The target is an ArsR family transcriptional regulator from Epsilonproteobacteria.

Target sequence: MDRFLQTSGALYDETRVKILRFLLENGASCVCELQSSLDLGQSRLSRHLKILKDAGFLTSKREGKWIYYDLSKDLDPLQQCALEVIKQLPIDLPNKMKECSI

Starting nanobody, numbered sequentially along the chain like the target: QVQLQESGGGLVQPGGSLRLSCAASGSTFIPLFMGWYRQVPGKERELVATIIISGIEFFADSARGRFTISRGNAKNTVYLQMNNLKPEDTAVYYCWSLTGGPYGRRTWGQGTQVTVSS

Co-folded model of the target and the binder:
Amino acid sequence: MDRFLQTSGALYDETRVKILRFLLENGASCVCELQSSLDLGQSRLSRHLKILKDAGFLTSKREGKWIYYDLSKDLDPLQQCALEVIKQLPIDLPNKMKECSI
Amino acid sequence: QVQLQESGGGLVQPGGSLRLSCAASGSTFIPLFMGWYRQVPGKERELVATIIISGIEFFADSARGRFTISRGNAKNTVYLQMNNLKPEDTAVYYCWSLTGGPYGRRTWGQGTQVTVSS
């Protein structure tokens, strides 16, 4: 029950759906790549990333001086199916604009 | 077990309209996604429209501008309003949903035939 509510809450927002779709298409990305590619301010992006991570959609990893976010490999069946749906949606996103440097 | 009940298909002349509906039952959770695919004989199923739990809508290019999608008040029902229908819209239309719960799986309806012909 609680996991379903967190998943539903995470998917309620269009920006979070776009973040998930961006990671599906581009793989692990740092905050700067997400900010520039999705045209989001740092505080708004940080809030979205926290919500997605707390719901179990994302993991983060520090690599050098950068923090990378990626889709979790431990998704439950509902989350897996939701990502399969998102992958097929006709969402128009820009390509990853900038890689973070080491 | 989630079940989908479809209705509204039929025969219509070019330029006409049809309204498809689909109701999900058998779960206490509101569907995260509901939508429509269609299949033209000899071709693969193609996405028509999807609506997510928040009400955000996605349309395939073939449907954009002519079709609208909406959820009913209880949010376990989805409607597809199809306007200015053309012969190439002839297909079997399948409702689908992703409803919450421990198993998280897509459910499909049995399909309803839409035929656009004079």

All structures and effects on binding described here were predicted by computer, not measured in a laboratory.

The first candidate changed the nanobody's Ile56 to Thr, in CDR2, where the isoleucine rested against the target's Glu14. The swap was predicted to be harmless, with no clear gain, and the starting design remained the reference, the best so far. Threonine kept the contact, so a smaller, more polar side chain seemed acceptable beside this acidic residue.

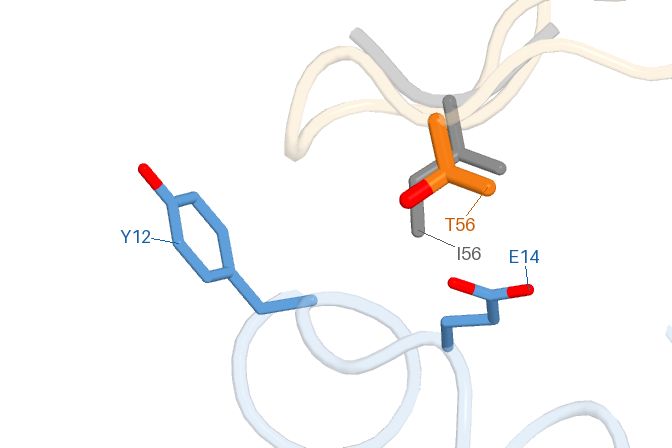
Ile56 to Thr near the target's Tyr12 and Glu14, with the old side chain gray, the new one orange and target residues blue. Dashes in these pictures mark polar contacts in a single prediction; the text counts only contacts that most of the models share.

Next came Gly100 to Ala in CDR3, where the glycine only grazed the target's Phe4 and Leu78. This was predicted to boost binding, and the candidate became the reference. Alanine lay lightly against those residues and the target's Ser8, while the nanobody's Pro102 took over from Leu32 in contacting Phe4. Alanine allows the backbone less freedom than glycine, which may have steadied the loop.

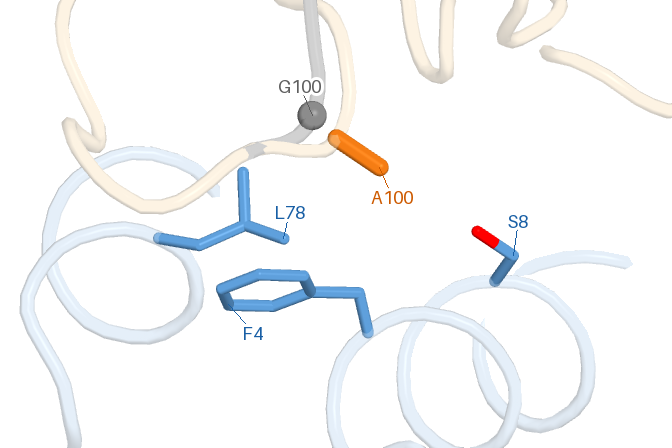
Gly100 to Ala, with the target's Phe4, Ser8 and Leu78.

With Ala100 in place, Ile56 to Thr was tried again at the contact with the target's Glu14. This time it was predicted to strengthen binding and was carried forward. Threonine still touched Glu14. Elsewhere, the nanobody's Phe29 reached the target's Leu5, and its Ser54 lost a hydrogen bond to the backbone of the target's Tyr12. These shifts did not clearly explain the gain, but the same swap evidently could fare differently in a different background.

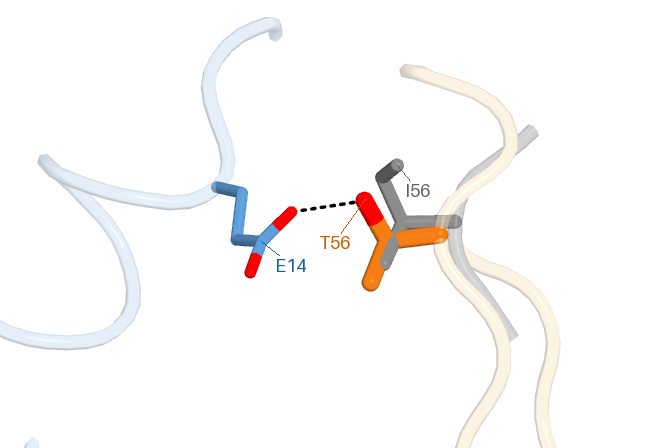
Ile56 to Thr beside the target's Glu14.

The following candidate changed Ala100 to Leu, at a position now resting on the target's Phe4. It was predicted to bind worse and was dropped. Leucine still met Phe4 and the Ser54 hydrogen bond returned, but Phe29 lost the target's Leu5. The larger side chain may have nudged the neighboring loops out of place.

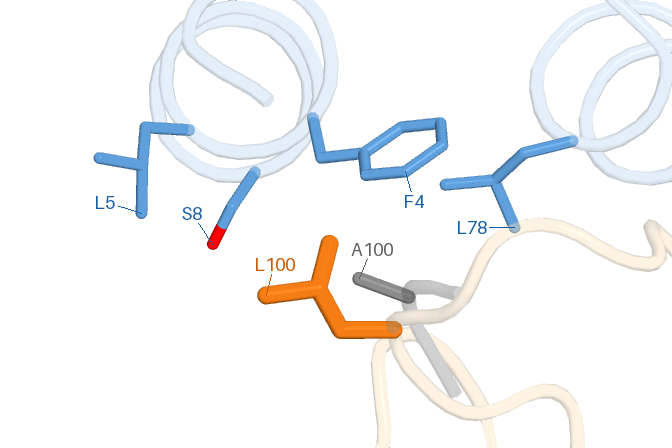
Ala100 to Leu, with the target's Phe4, Leu5, Ser8 and Leu78.

Leu32 to Glu and Phe33 to Leu were then made together in CDR1. Leu32 had touched the target's Ser8, Leu11 and Leu78, and Phe33 had sat among its Leu11, Ala82, Val85 and Ile86. The pair was predicted to be very harmful, and no reliable binding arrangement emerged. Placing a charge against nonpolar residues and removing a well-enclosed ring could each be costly, but their effects could not be separated.

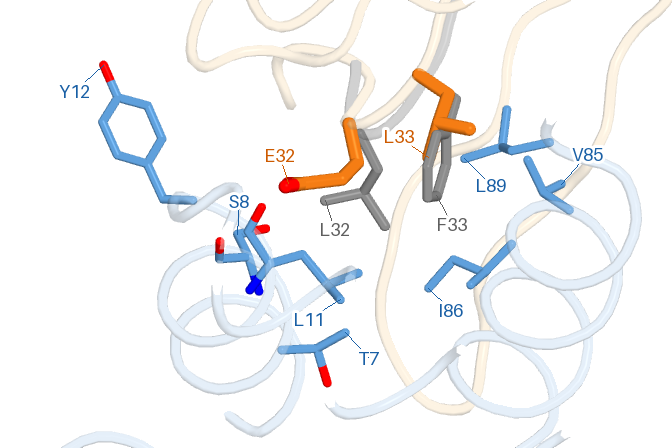
Leu32 to Glu and Phe33 to Leu, laid onto the earlier design's pose, with target residues including Ser8, Leu11, Val85 and Ile86.

Ala100 to Phe put an aromatic ring where alanine had met the target's Phe4. The candidate was inferior by the score. The ring touched the target's Met1 and Phe4, the nanobody's Ile30 also reached Phe4, and the Ser54 hydrogen bond reappeared. However, Pro102 lost Phe4 and Phe29 lost Leu5. Together with the leucine result, this suggested that position 100 had room for a methyl group but that more bulk disturbed its neighbors.

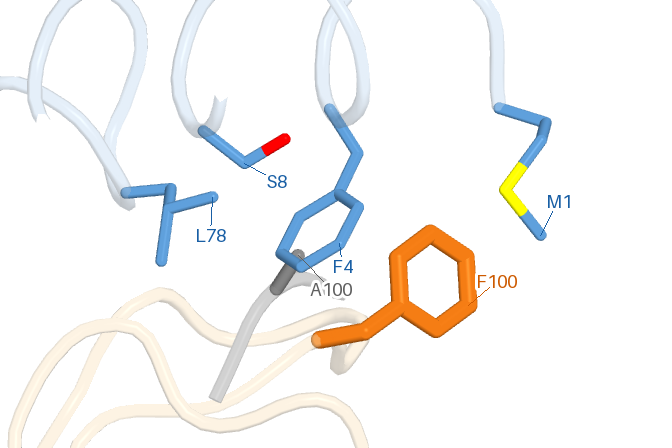
Ala100 to Phe, with the target's Met1, Phe4, Ser8 and Leu78.

In CDR2, the swap Ile53 to Phe replaced a side chain that lay against the target's Leu11 and Tyr12. It was predicted to weaken binding greatly. Phenylalanine kept Tyr12 but not Leu11, and Phe29 again slipped off the target's Leu5. A flat ring probably could not fit where the compact, branched isoleucine had.

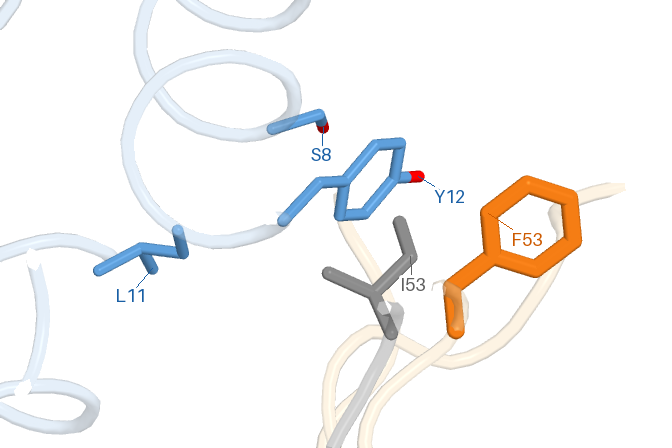
Ile53 to Phe, with the target's Ser8, Leu11 and Tyr12.

Phe33 to Trp enlarged the nanobody's ring among the target's Leu11, Ala82, Val85 and Ile86. Binding was predicted to diminish sharply, and the complex could not be modelled with confidence. Because this swap came alone, it showed how sensitive position 33 was. The hydrophobic site probably matched phenylalanine too closely to admit a double ring.

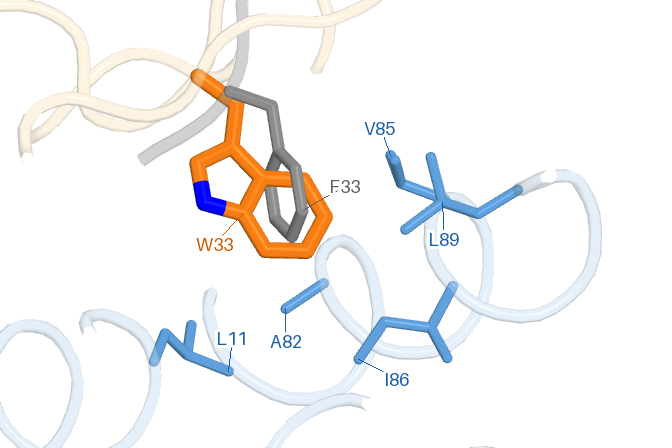
Phe33 to Trp, with the target's Leu11, Ala82, Val85, Ile86 and Leu89.

Another candidate carried Leu98 to Met in CDR3, where leucine nestled against the target's Leu78, Cys81 and Ala82. It was predicted to bind far worse. Methionine touched the same residues, and the nanobody's Arg106 even gained a hydrogen bond to the target's Gln88, so the contacts did not explain the drop. Perhaps the flexible, unbranched chain filled the space less snugly.

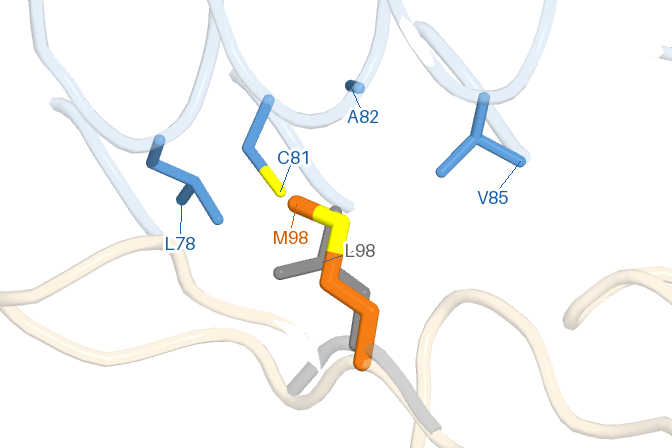
Leu98 to Met, with the target's Leu78, Cys81, Ala82 and Val85.

Leu98 to Ile kept the size of the side chain facing the target's Leu78, Cys81 and Ala82 but moved its branch point. This was predicted to be very harmful. Isoleucine kept Cys81 and reached Val85, but let go of Leu78 and Ala82. The nanobody's Arg106 traded its contact with Val85 for the hydrogen bond to Gln88, and Phe29 lost Leu5. The site appeared to need leucine's particular shape, since neither hydrophobic substitute would do.

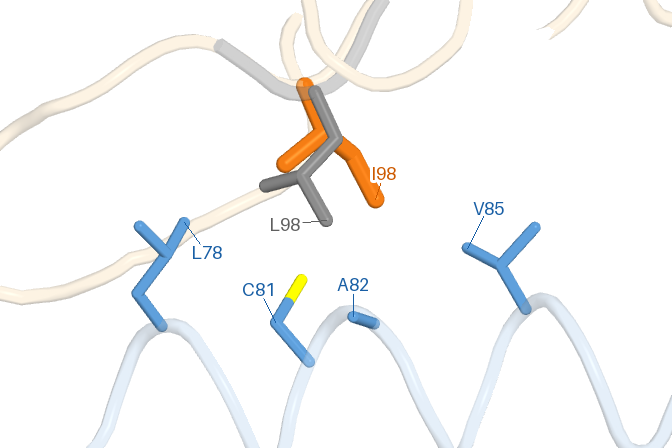
Leu98 to Ile, with the target's Leu78, Cys81, Ala82 and Val85.

Further along CDR3, Gly104 to Leu was combined with Arg105 to Phe. The glycine had brushed the target's Pro77, Leu78 and Cys81, and the arginine only Cys81. The candidate was far inferior by the score, with no dependable placement on the target. There may have been no room beyond the glycine, or the loop may have needed its flexibility, though the phenylalanine could also have been responsible.

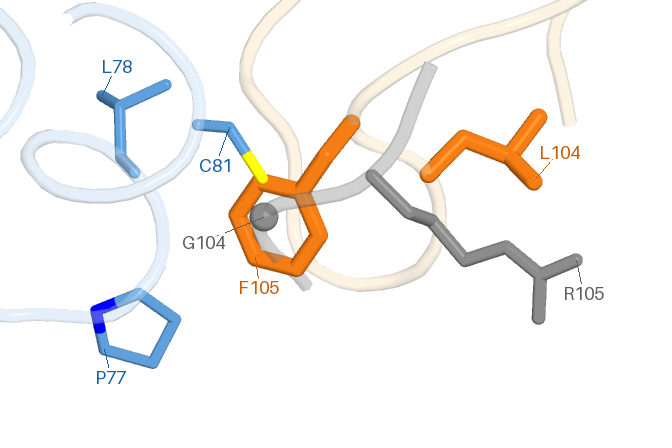
Gly104 to Leu and Arg105 to Phe, with the target's Pro77, Leu78 and Cys81.

The next pair was Phe29 to Tyr in CDR1 and Ser54 to Gly in CDR2. Phe29 had leaned on the target's Phe4 and Leu5, and Ser54 on its Tyr12. Together they were predicted to be helpful, and both entered the new reference. Tyr29 lay against Met1 and Phe4, while Gly54 only skimmed Tyr12. Tyrosine may have suited the target's chain end, or glycine may have eased the CDR2 turn, but neither could be credited alone.

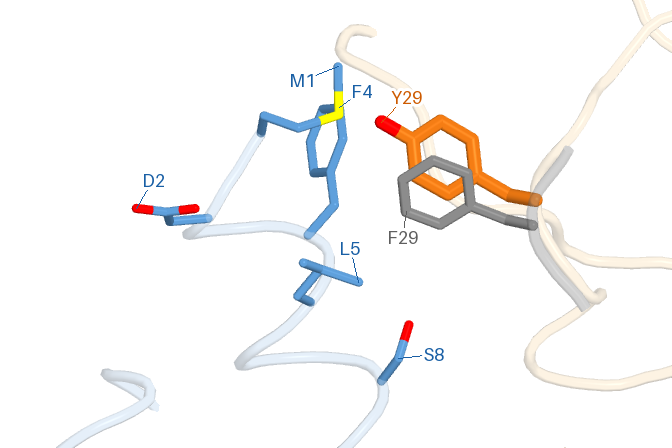
Phe29 to Tyr, with target residues including Met1, Phe4 and Leu5.

Phe59 to Tyr added a hydroxyl to a CDR2 residue that scarcely reached the target's Pro90. Predicted binding was essentially unchanged, and the reference stood. Tyrosine stayed just as peripheral, which probably explained the tolerance, although Tyr29 lost its contact with the target's Phe4.

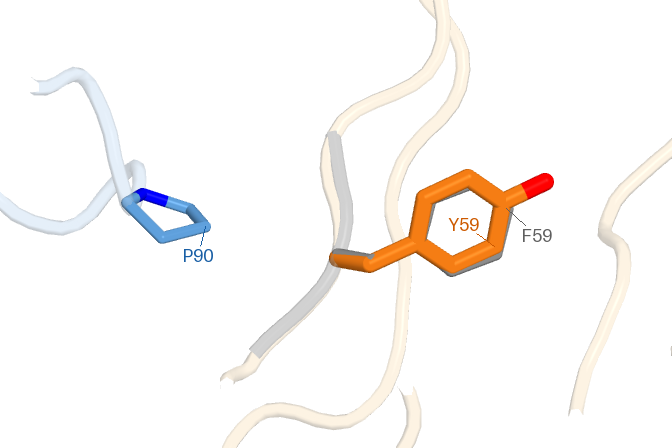
Phe59 to Tyr near the target's Pro90.

Ile53 to Thr shortened the nanobody side chain that, in the current reference, rested on the target's Tyr12. The swap was predicted to diminish binding severely. Threonine still touched Tyr12, so no lost contact accounted for the result, but it would offer the ring less nonpolar surface. With phenylalanine also disfavored, position 53 seemed to need both isoleucine's shape and its hydrophobicity.

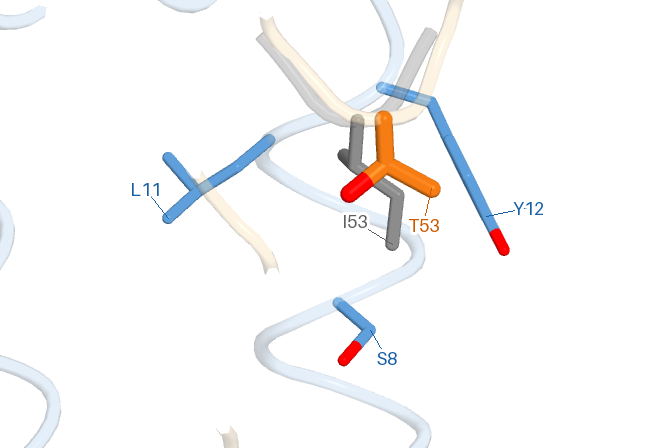
Ile53 to Thr, with the target's Ser8, Leu11 and Tyr12.

Phe33 to Leu was then paired with Arg106 to Ile. Phe33 had occupied the site formed by the target's Leu11, Ala82, Val85 and Ile86, while Arg106 lay against Val85 and hydrogen bonded to Gln88. This candidate was predicted to bind much worse and gave no trustworthy model of the complex. Leucine may have underfilled the site, and isoleucine cannot make arginine's hydrogen bond. Every candidate lacking Phe33 fared badly, but leucine was never tested there alone.

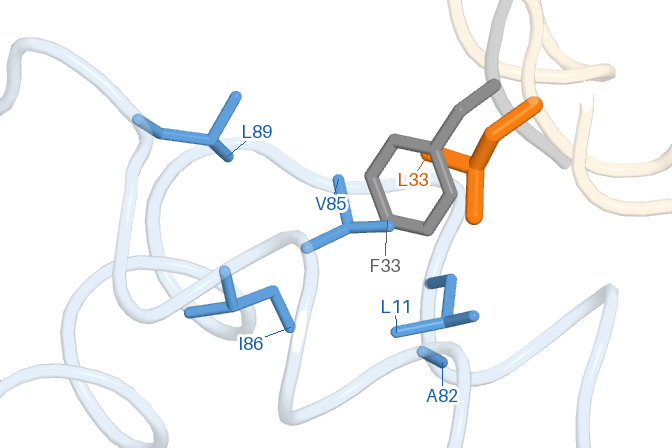
Phe33 to Leu, with the target's Leu11, Ala82, Val85, Ile86 and Leu89.

Gly54 to Tyr placed a large ring where the nanobody had made only glancing contact with the target's Tyr12. It was predicted to weaken binding substantially, even though the new tyrosine did settle against Tyr12. Since serine and glycine had both been accommodated, the bulk probably crowded or strained this turn by more than the contact was worth.

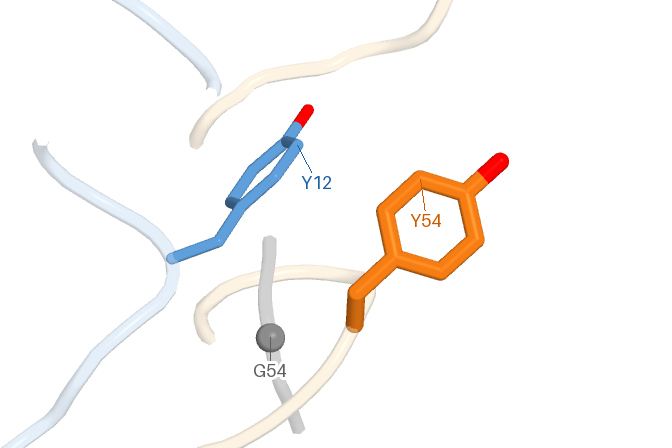
Gly54 to Tyr beside the target's Tyr12.

In CDR3, Pro102 to Thr replaced a residue resting on the target's Phe4. The candidate was about level by the score and was not kept. Threonine made no lasting contact with the target, but the nanobody's Leu32 picked up the target's Phe4, Thr7 and Leu11, which may have made up for the loss.

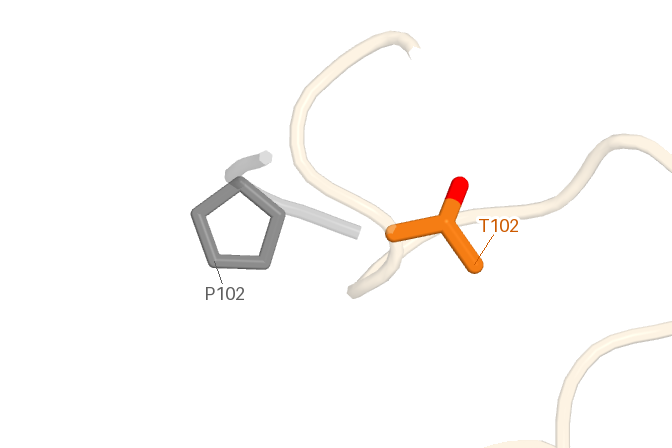
Pro102 to Thr, with the old binder laid onto the new pose and no target residue close enough to be drawn.

Phe58 to Tyr altered the CDR2 ring lying across the target's Leu89, Pro90 and Ile91. It was predicted to be harmless but no improvement, so phenylalanine stayed. Tyrosine preserved those contacts, while Tyr29 lost the target's Phe4. The shared ring presumably did the work, with the hydroxyl adding little.

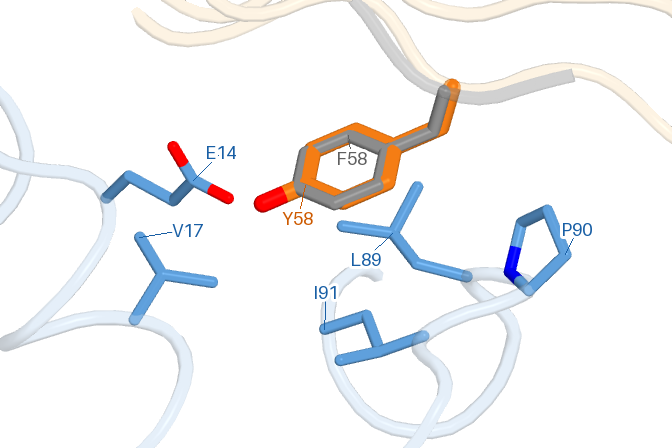
Phe58 to Tyr, with target residues including Leu89, Pro90 and Ile91.

Arg105 to Lys exchanged one positive side chain for another at a CDR3 position in faint contact with the target's Cys81. The swap was predicted to leave binding about the same, and the reference was retained. Lysine was just as loosely engaged, suggesting that arginine's particular tip mattered little here.

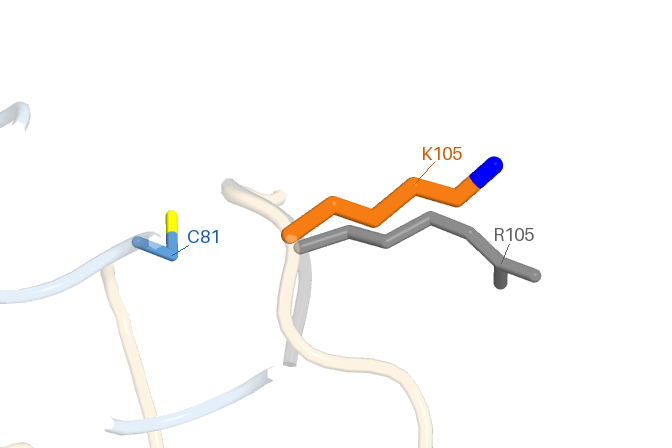
Arg105 to Lys near the target's Cys81.

The best design overall therefore carried Phe29 to Tyr, Ser54 to Gly, Ile56 to Thr and Gly100 to Ala. It was predicted to bind far better than the starting nanobody, with a confidently modelled interface.

Final sequence: QVQLQESGGGLVQPGGSLRLSCAASGSTYIPLFMGWYRQVPGKERELVATIIIGGTEFFADSARGRFTISRGNAKNTVYLQMNNLKPEDTAVYYCWSLTAGPYGRRTWGQGTQVTVSS

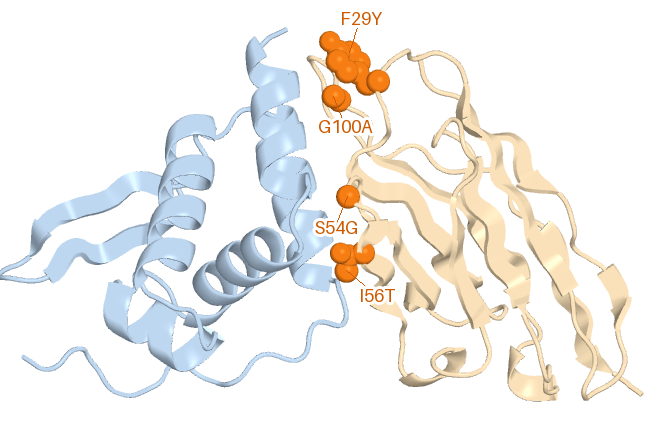
The whole final complex, with the target pale blue, the nanobody pale orange and the side chains that differ from the start as orange spheres.

Taken together, the predictions favored a binder that closely fits the target's largely hydrophobic helical surface. The most demanding nanobody positions were Phe33, a single ring against the target's Leu11, Ala82, Val85 and Ile86; Leu98, against Leu78, Cys81 and Ala82; and Ile53, against Tyr12. Even similar side chains were predicted to be poor substitutes there.

Around this core, the predictions favored an aromatic residue at nanobody position 29 by the target's Met1 and Phe4, alanine at 100, a small residue at 54 and threonine at 56 beside the target's Glu14. Either phenylalanine or tyrosine served at 58 over the target's Leu89 to Ile91, and positions 59, 102 and 105 tolerated the modest changes tried. The nanobody's Tyr37 and Arg106 hydrogen bonded to the target's Gln88, and its Leu47, Thr50 and Trp96 met Pro90, Leu89 and Val85 respectively, though none was varied alone.

The changes to avoid, by these predictions, were reshaping positions 33, 53 or 98 and adding bulk at 54 or 100. A charge at 32, bulky residues at 104 and 105, and removal of Arg106 were also suspect, but only on the evidence of paired swaps. An extra contact or hydrogen bond was no guarantee of better predicted binding, and a good fit of the existing side chains appeared to matter more.